Designing a minibinder against a DsrE/DsrF/TusD sulfur relay family protein

How does a binder grip a surface where charged side chains surround glycines, which have no side chain to offer? That is the problem at this site on a DsrE/DsrF/TusD sulfur relay family protein from uncultured Campylobacter sp. All structures here are computed, and every effect on binding is a prediction drawn from them, not a measurement.

Target sequence: MKILLILANQPYNGSDNTYNALRLAENLHKKGEEVRIFLMNDAVDLARDSTEKPGDYDIDLLAKLKELYGGGVALKVCGSCQSRCGLHAGEPYFSDEIKGSMDILATWVCECDRTFTF

Starting binder sequence: SKEEEKKLQKASQELLKLMLEYAIKYFPKDKEELKKLKEKFEEKVKKEKEISLKDLLKFFKALEKIDEKNGEGNMNYNIRERIEELEKALN

Co-folded model of the target and the binder:
Amino acid sequence: MKILLILANQPYNGSDNTYNALRLAENLHKKGEEVRIFLMNDAVDLARDSTEKPGDYDIDLLAKLKELYGGGVALKVCGSCQSRCGLHAGEPYFSDEIKGSMDILATWVCECDRTFTF
Amino acid sequence: SKEEEKKLQKASQELLKLMLEYAIKYFPKDKEELKKLKEKFEEKVKKEKEISLKDLLKFFKALEKIDEKNGEGNMNYNIRERIEELEKALN
């Protein structure tokens, strides 16, 4: 199956929401599913090297995202959100290639068999 | 264009780094072969900083062979797509 995960919330917002989304992506990928992750709104901070893991959180979420990307999980991050969204608005994403658009998101929504939002 | 080639070079080099890290962690049967490939990549990055598109293509093709040999080609989608992009840029 083609499975889309849309992440919209700040990665270190006091909950495990982002961690559980990445954990689901990892488990689906290991089961052989085609996983796609789209980051928008304040979740775009997850793709920035400038976003620091809080000292009291035990998981580096950017490192986890990069691991999934290297393993073949498709990743796009809202390009217009780069300057407008997150605590680190204006900071670059870790790759220029992962910049996406609402058109790409709409295409992925139409192509995927399941869509989940976090 | 030269700008597009520079962007492709940077993205491909970063992706290759991440793919090698993933493969070493999750493909234990090929760990020694993958470590040798990663060492070659790292030495080239240290020496040149920005690896040529031609050499990046060679690294991606080497990784593709290892991934296909296992029959568990979880990385195959990203590798094949990158090889096609690099071949287009070099032709």
């Amino acid at each position: 199956m083609k499975i889309l995960l849309i992440l919209a919330n700040q990665p270190y917002n006091g909950s495990d929401n982002t961690y559980n989304a990445l954990r689901l992506a990892e488990n689906l990928h290991k089961k052989g599913e085609e996983v796609r992750i789209f980051l928008m709104n304040d979740a775009v901070d997850l793709a920035r090297d400038s976003t620091e893991k809080p000292g009291d959180y035990d998981i580096d979420l950017l490192a986890k995202l990069k691991e999934l990307y290297g393993g073949g999980v498709a990743l796009k991050v809202c390009g217009s959100c780069q300057s407008r969204c997150g605590l680190h608005a204006g900071e670059p994403y870790f790759s220029d290639e992962i910049k996406g658009s609402m058109d790409i998101l709409a295409t992925w929504v139409c192509e995927c068999d399941r869509t989940f939002t976090f | 264009s030269k700008e597009e080639e520079k962007k492709l070079q940077k993205a491909s080099q970063e992706l290759l780094k991440l793919m090698l890290e993933y493969a070493i962690k999750y493909f234990p049967k090929d760990k020694e072969e993958l470590k040798k490939l990663k060492e070659k990549f790292e030495e080239k990055v240290k020496k040149e900083k920005e690896i040529s598109l031609k050499d990046l293509l060679k690294f991606f093709k080497a990784l593709e062979k290892i991934d296909e040999k296992n029959g568990e080609g979880n990385m195959n989608y990203n590798i094949r797509e990158r090889i096609e992009e690099l071949e287009k840029a070099l032709n």

The site centers on the target's K66, E67, Y69, G70, G71 and G72, with E26 and E97 on the flanks. The 91-residue binder meets it with helices 1 and 4. Each round makes one change to the binder and compares the result with the baseline, the best design so far.

Round 1. What follows from changing M to Q at position 19, in helix 1?

Prediction: Predicted affinity falls sharply. The binder's M19 lies against the target's G70, whereas the variant cannot be placed reliably. The exposed backbone at a glycine probably suits a flexible, nonpolar cover better than an amide that needs hydrogen-bond partners.

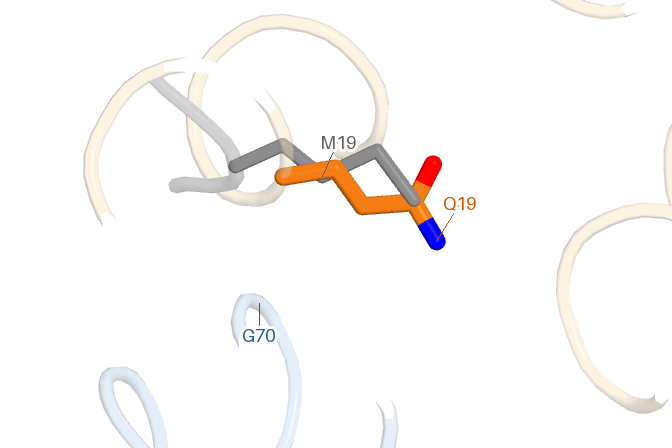
M to Q at position 19 beside the target's G70, with the old side chain gray, the new one orange and target residues blue. Here and below, any dashes link polar atoms that lie close in one sampled model; some don't hold up in repeat predictions, and the text doesn't count them.

Round 2. How does Y to I at position 26, in helix 1, fare?

Prediction: It is strongly disfavored by the calculation. The binder's Y26 hydrogen-bonds to the target's E26 and E67 and rests against E67. Isoleucine is shorter and has no donor on its side chain, which may explain why no trustworthy complex emerges.

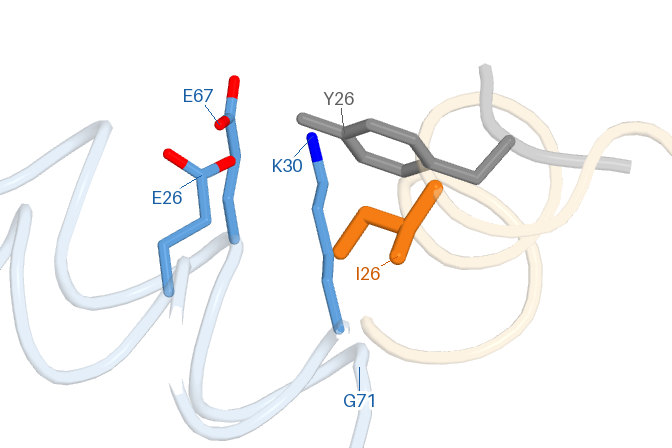
Y to I at position 26, with the target's E26, K30, E67 and G71.

Round 3. What about Y to Q at position 26?

Prediction: Predicted binding is reduced. Glutamine can donate hydrogen bonds, yet it makes neither of the tyrosine's and only grazes the target's E67. The position seems to need the ring's reach and surface as well as polarity.

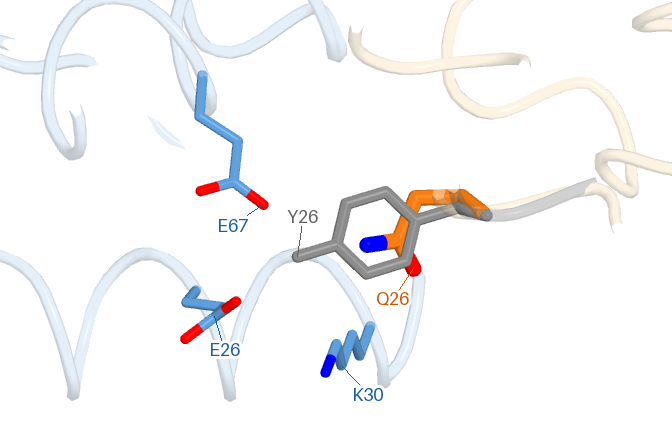
Y to Q at position 26, with the target's E26, K30 and E67.

Round 4. What does L to Q at position 18, in helix 1, do?

Prediction: The variant scores below the baseline. Leucine nestles against the target's K66 and Y69, while glutamine just brushes Y69 and G70, suggesting the loss of a nonpolar support. The binder shifts, and its M19, Y22 and Y26 lose packing on the target's G70, G71 and E67, respectively. Its Y26 now meets the target's H29, and its K25 pairs with the target's E26 but also nears the like-charged K64.

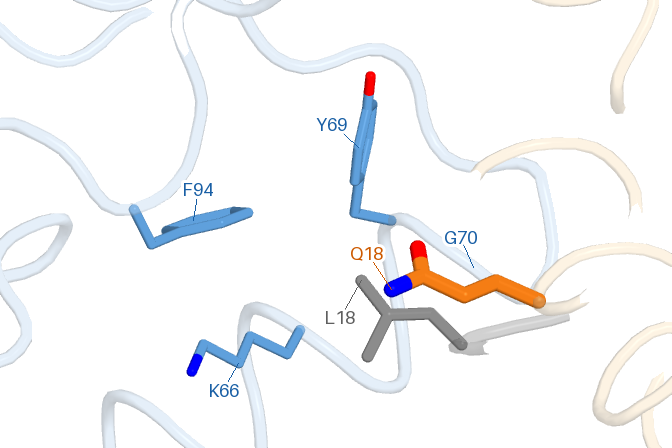
L to Q at position 18, with the target's K66, Y69, G70 and F94.

Round 5. What is the effect of N to I at position 74, in helix 4?

Prediction: The change is predicted to be harmful. Asparagine lightly touches the target's H29, G71 and G72, and isoleucine makes no lasting contact, although the binder's Y77 gains one with the target's A74. Such faint contacts do little to explain the drop.

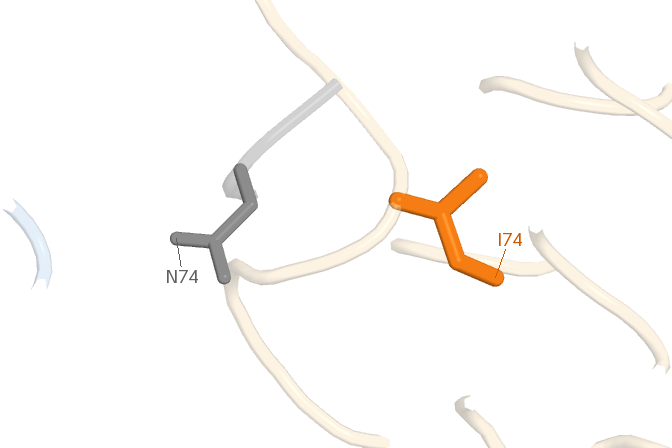
N to I at position 74, with the old binder overlaid on the new pose and no target residue near enough to draw.

Round 6. How does N to V at position 78, in helix 4, compare?

Prediction: It scores far below the baseline. The binder's N78 hydrogen-bonds to the backbone of the target's Y69. Valine's side chain cannot do so, and the binding position becomes uncertain, so this design may depend on that bond.

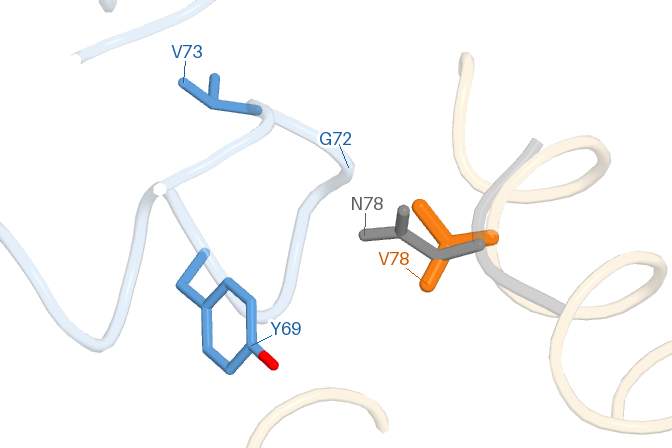
N to V at position 78, overlaid on the earlier pose, with the target's Y69, G72 and V73.

Round 7. What happens with L to I at position 18?

Prediction: Predicted affinity falls steeply. Leucine's packing on the target's K66 and Y69 gives way to an unresolved arrangement. Isoleucine is just as nonpolar but branches nearer the backbone. Taken with the glutamine result, this suggests that both shape and nonpolar character matter.

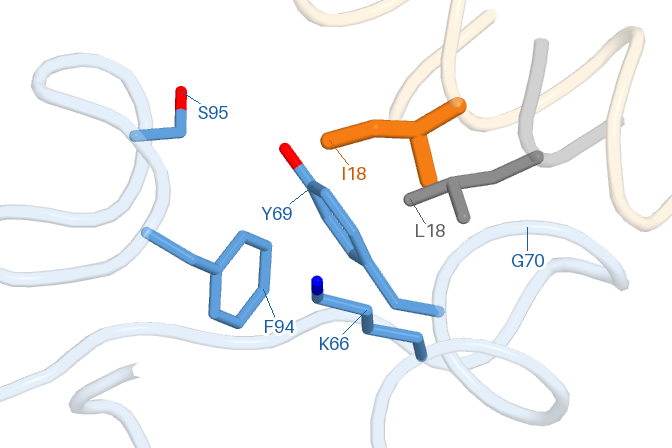
L to I at position 18, with the target's K66, Y69, G70, F94 and S95.

Round 8. What comes of Y to W at position 22, in helix 1?

Prediction: Predicted binding is greatly reduced. Tyrosine lies across the target's E67, G70 and G71, where the glycines let a flat ring approach closely. Tryptophan yields no dependable complex, perhaps because its larger rings do not fit that space.

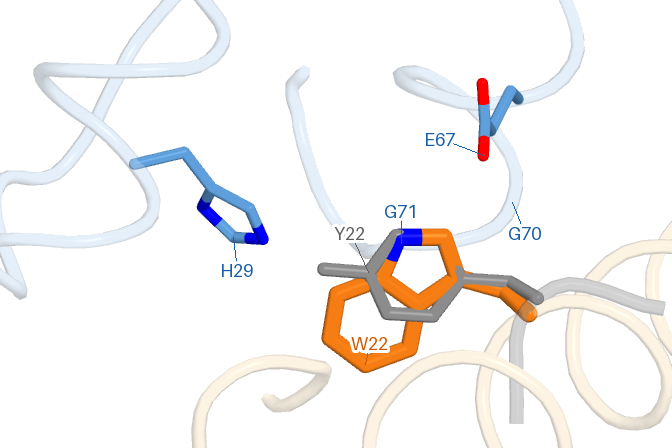
Y to W at position 22, with the target's H29, E67, G70 and G71.

Round 9. How does N to H at position 78 turn out?

Prediction: It is disfavored by the calculation. Histidine keeps the hydrogen bond to the backbone of the target's Y69 and adds packing against Y69 and G72. The contacts do not account for the decline, though the ring may be too bulky here.

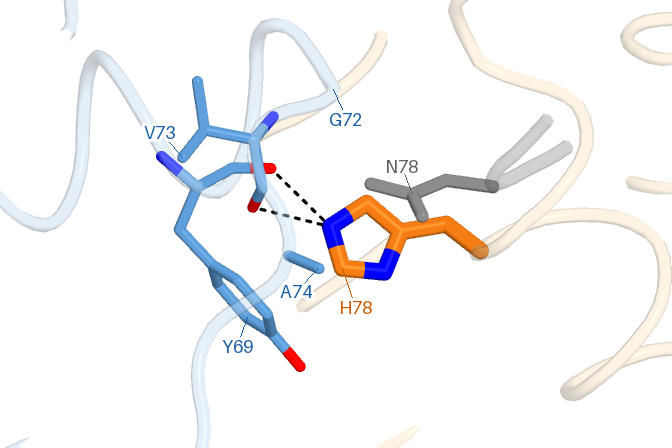
N to H at position 78, with the target's Y69, G72, V73 and A74.

Round 10. What does Y to K at position 77, in helix 4, bring?

Prediction: Predicted affinity rises sharply, and this variant becomes the baseline. Neither residue holds a persistent contact with the target, so direct contacts do not explain the gain. One possibility is that a positive charge suits the target's acidic surface.

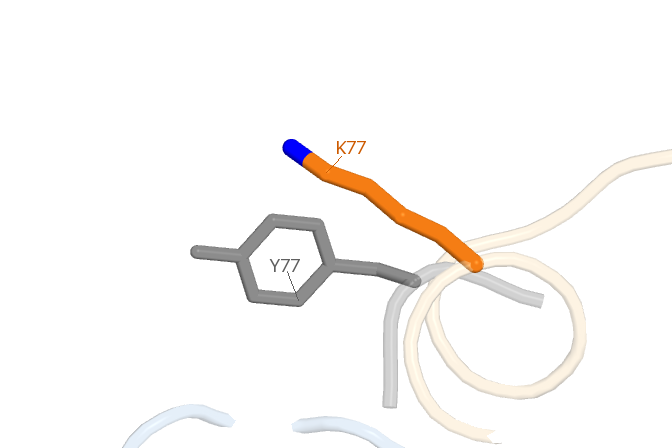
Y to K at position 77, with no target residue near enough to draw.

Round 11. What follows from A to L at position 11, in helix 1?

Prediction: The change is predicted to be very harmful. Alanine sits against the target's E97, and with leucine the binder finds no convincing placement. The larger nonpolar group probably crowds the glutamate.

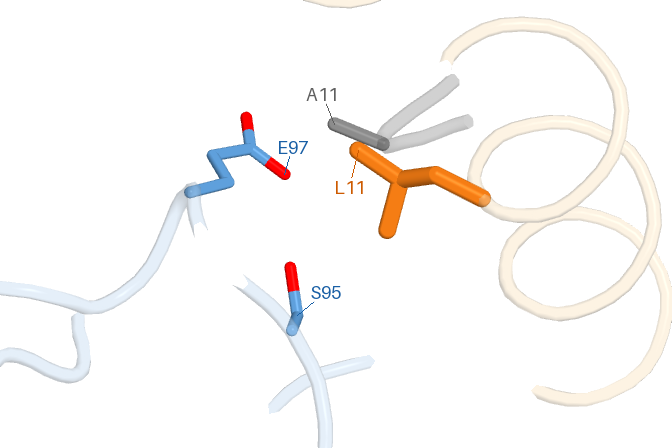
A to L at position 11, with the target's S95 and E97.

Round 12. How does R to S at position 82, in helix 4, fare?

Prediction: Predicted binding is reduced. Arginine forms a salt bridge with the target's E97, which short, neutral serine cannot replace, and that is the likely cost. The binder's M19 and M75 also lose their packing on the target's G70 and G71, while its N78 gains packing on G72.

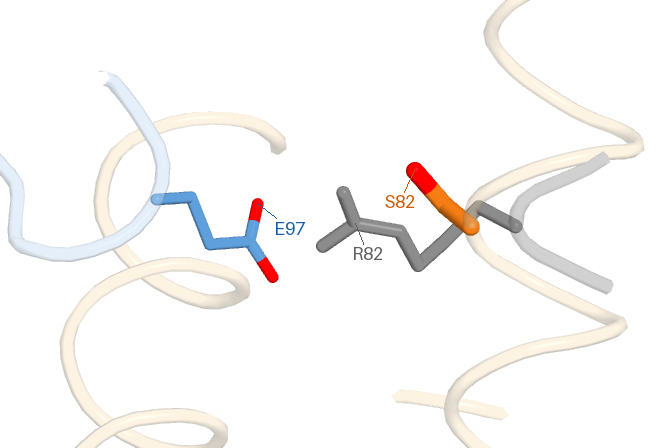
R to S at position 82, with the target's E97.

Round 13. What does N to V at position 78 do in the baseline that carries K77?

Prediction: It scores above the baseline and is carried forward. Here asparagine only skims the target's G72, with no hydrogen bond to Y69, while valine packs against G72. The change that fared badly in round 6 apparently now has no bond to sacrifice, so a substitution's value can depend on its neighbors.

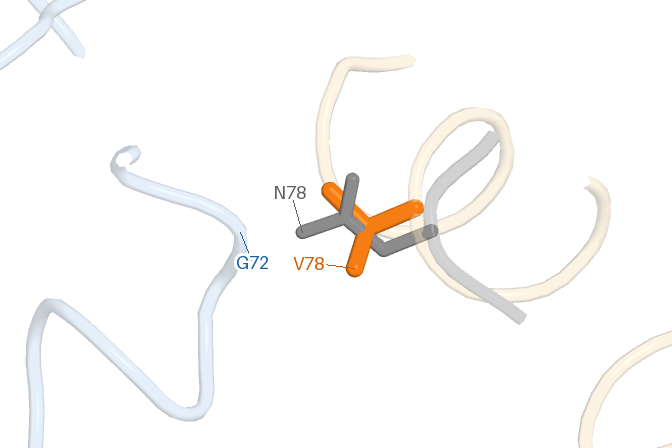
N to V at position 78, with the target's G72.

Round 14. What is the effect of K to R at position 25, in helix 1?

Prediction: Predicted affinity falls a long way. Lysine both lies along the target's E67 and forms a salt bridge with it. Arginine keeps the charge but leaves the complex in doubt, possibly because its broad, flat tip fits less well.

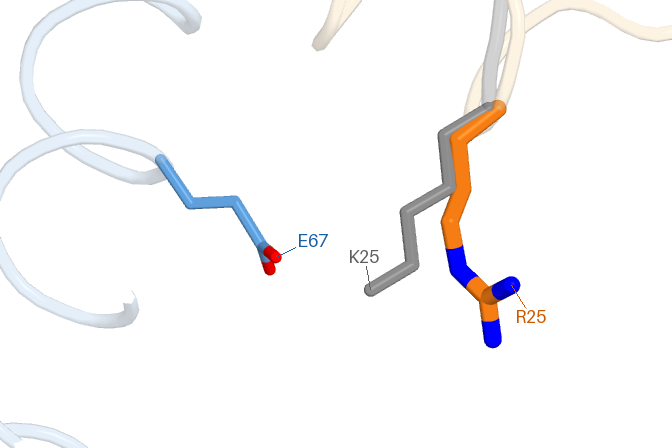
K to R at position 25, overlaid on the earlier pose, with the target's E67.

Round 15. What about K to R at position 31, in helix 2?

Prediction: The calculation strongly disfavors it and gives no reliable binding arrangement. The binder's K31 has no regular contact with the target, so the interface offers no explanation.

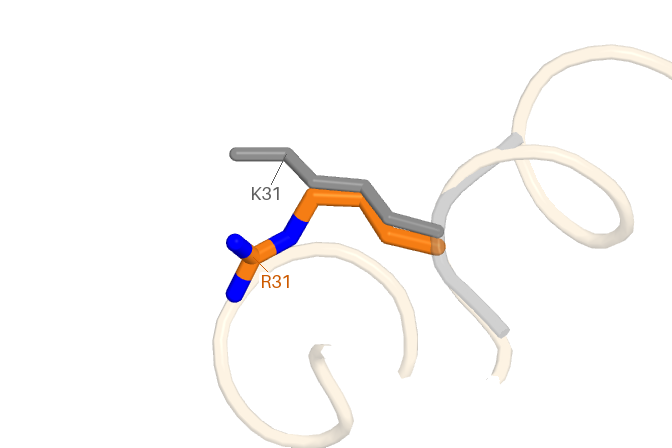
K to R at position 31, overlaid on the earlier pose, with no target residue near enough to draw.

Round 16. What happens with F to Y at position 60, in helix 3?

Prediction: The variant scores far below the baseline and cannot be positioned with confidence. The binder's F60 makes no sustained target contact. The added hydroxyl might disturb the binder's own packing, but the contacts cannot settle this.

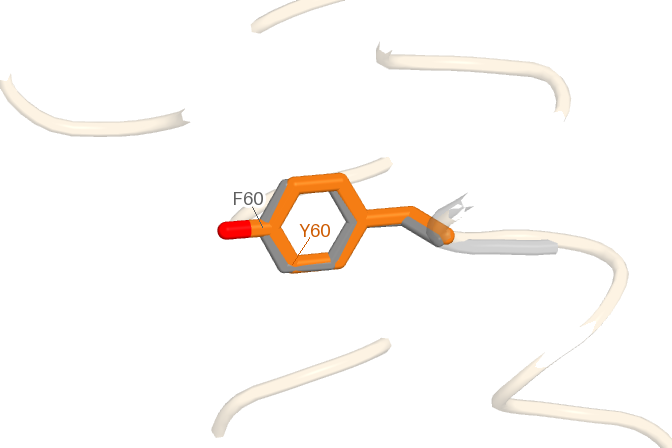
F to Y at position 60, overlaid on the earlier pose, with no target residue near enough to draw.

Round 17. How does V to I at position 78 compare?

Prediction: Predicted binding is much reduced. Both residues pack against the target's G72. However, the binder's N74 loses its hydrogen bond to the backbone of the target's E33 and touches G72 instead. The extra carbon may nudge helix 4 out of place.

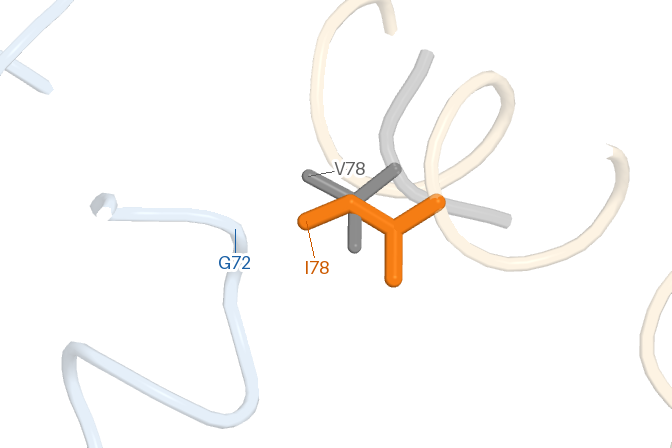
V to I at position 78, with the target's G72.

The best design overall comes from round 13 and combines Y to K at position 77 with N to V at position 78. It scores far above the start, and its interface is modeled with confidence. In this model the binder's K77 forms a salt bridge with the target's E34, a contact not seen when the lysine was introduced.

Final binder sequence: SKEEEKKLQKASQELLKLMLEYAIKYFPKDKEELKKLKEKFEEKVKKEKEISLKDLLKFFKALEKIDEKNGEGNMNKVIRERIEELEKALN

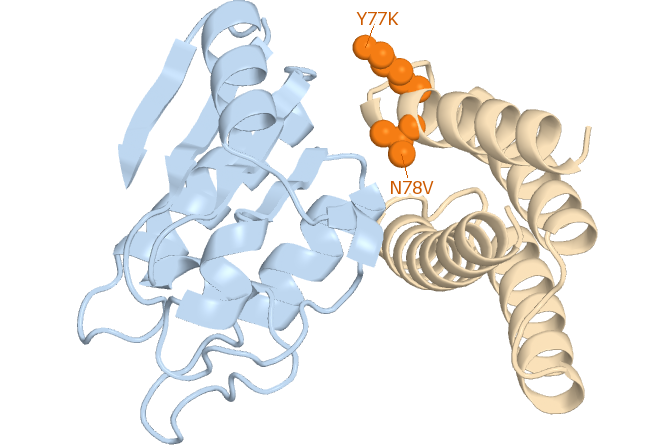
The whole final complex, with the target pale blue, the binder pale orange and the side chains that differ from the start as orange spheres.

What does this target want from a binder? The predictions favor a close-fitting, largely nonpolar cover over its central patch: the binder's L18 on K66 and Y69, M19 on G70, Y22 across E67, G70 and G71, and a compact V78 on G72 once K77 is present. The binder's L15 and M75 add to this cover, though neither is varied.

Around that patch, the predictions favor polar and positive partners for the target's glutamates: the binder's Y26 for E26 and E67, K25 for E67, K77 for E34, R82 for E97, and N74 for the backbone of E33. Position 11, also against the target's E97, does better as a small alanine.

The calculations disfavor extra bulk at binder positions 11, 22 and 78, glutamine at 18 or 19, isoleucine at 74, and loss of the tyrosine at 26 or the arginine at 82. They also warn against assuming that similar residues are interchangeable, whether at the interface (positions 18 and 25) or away from it (31 and 60).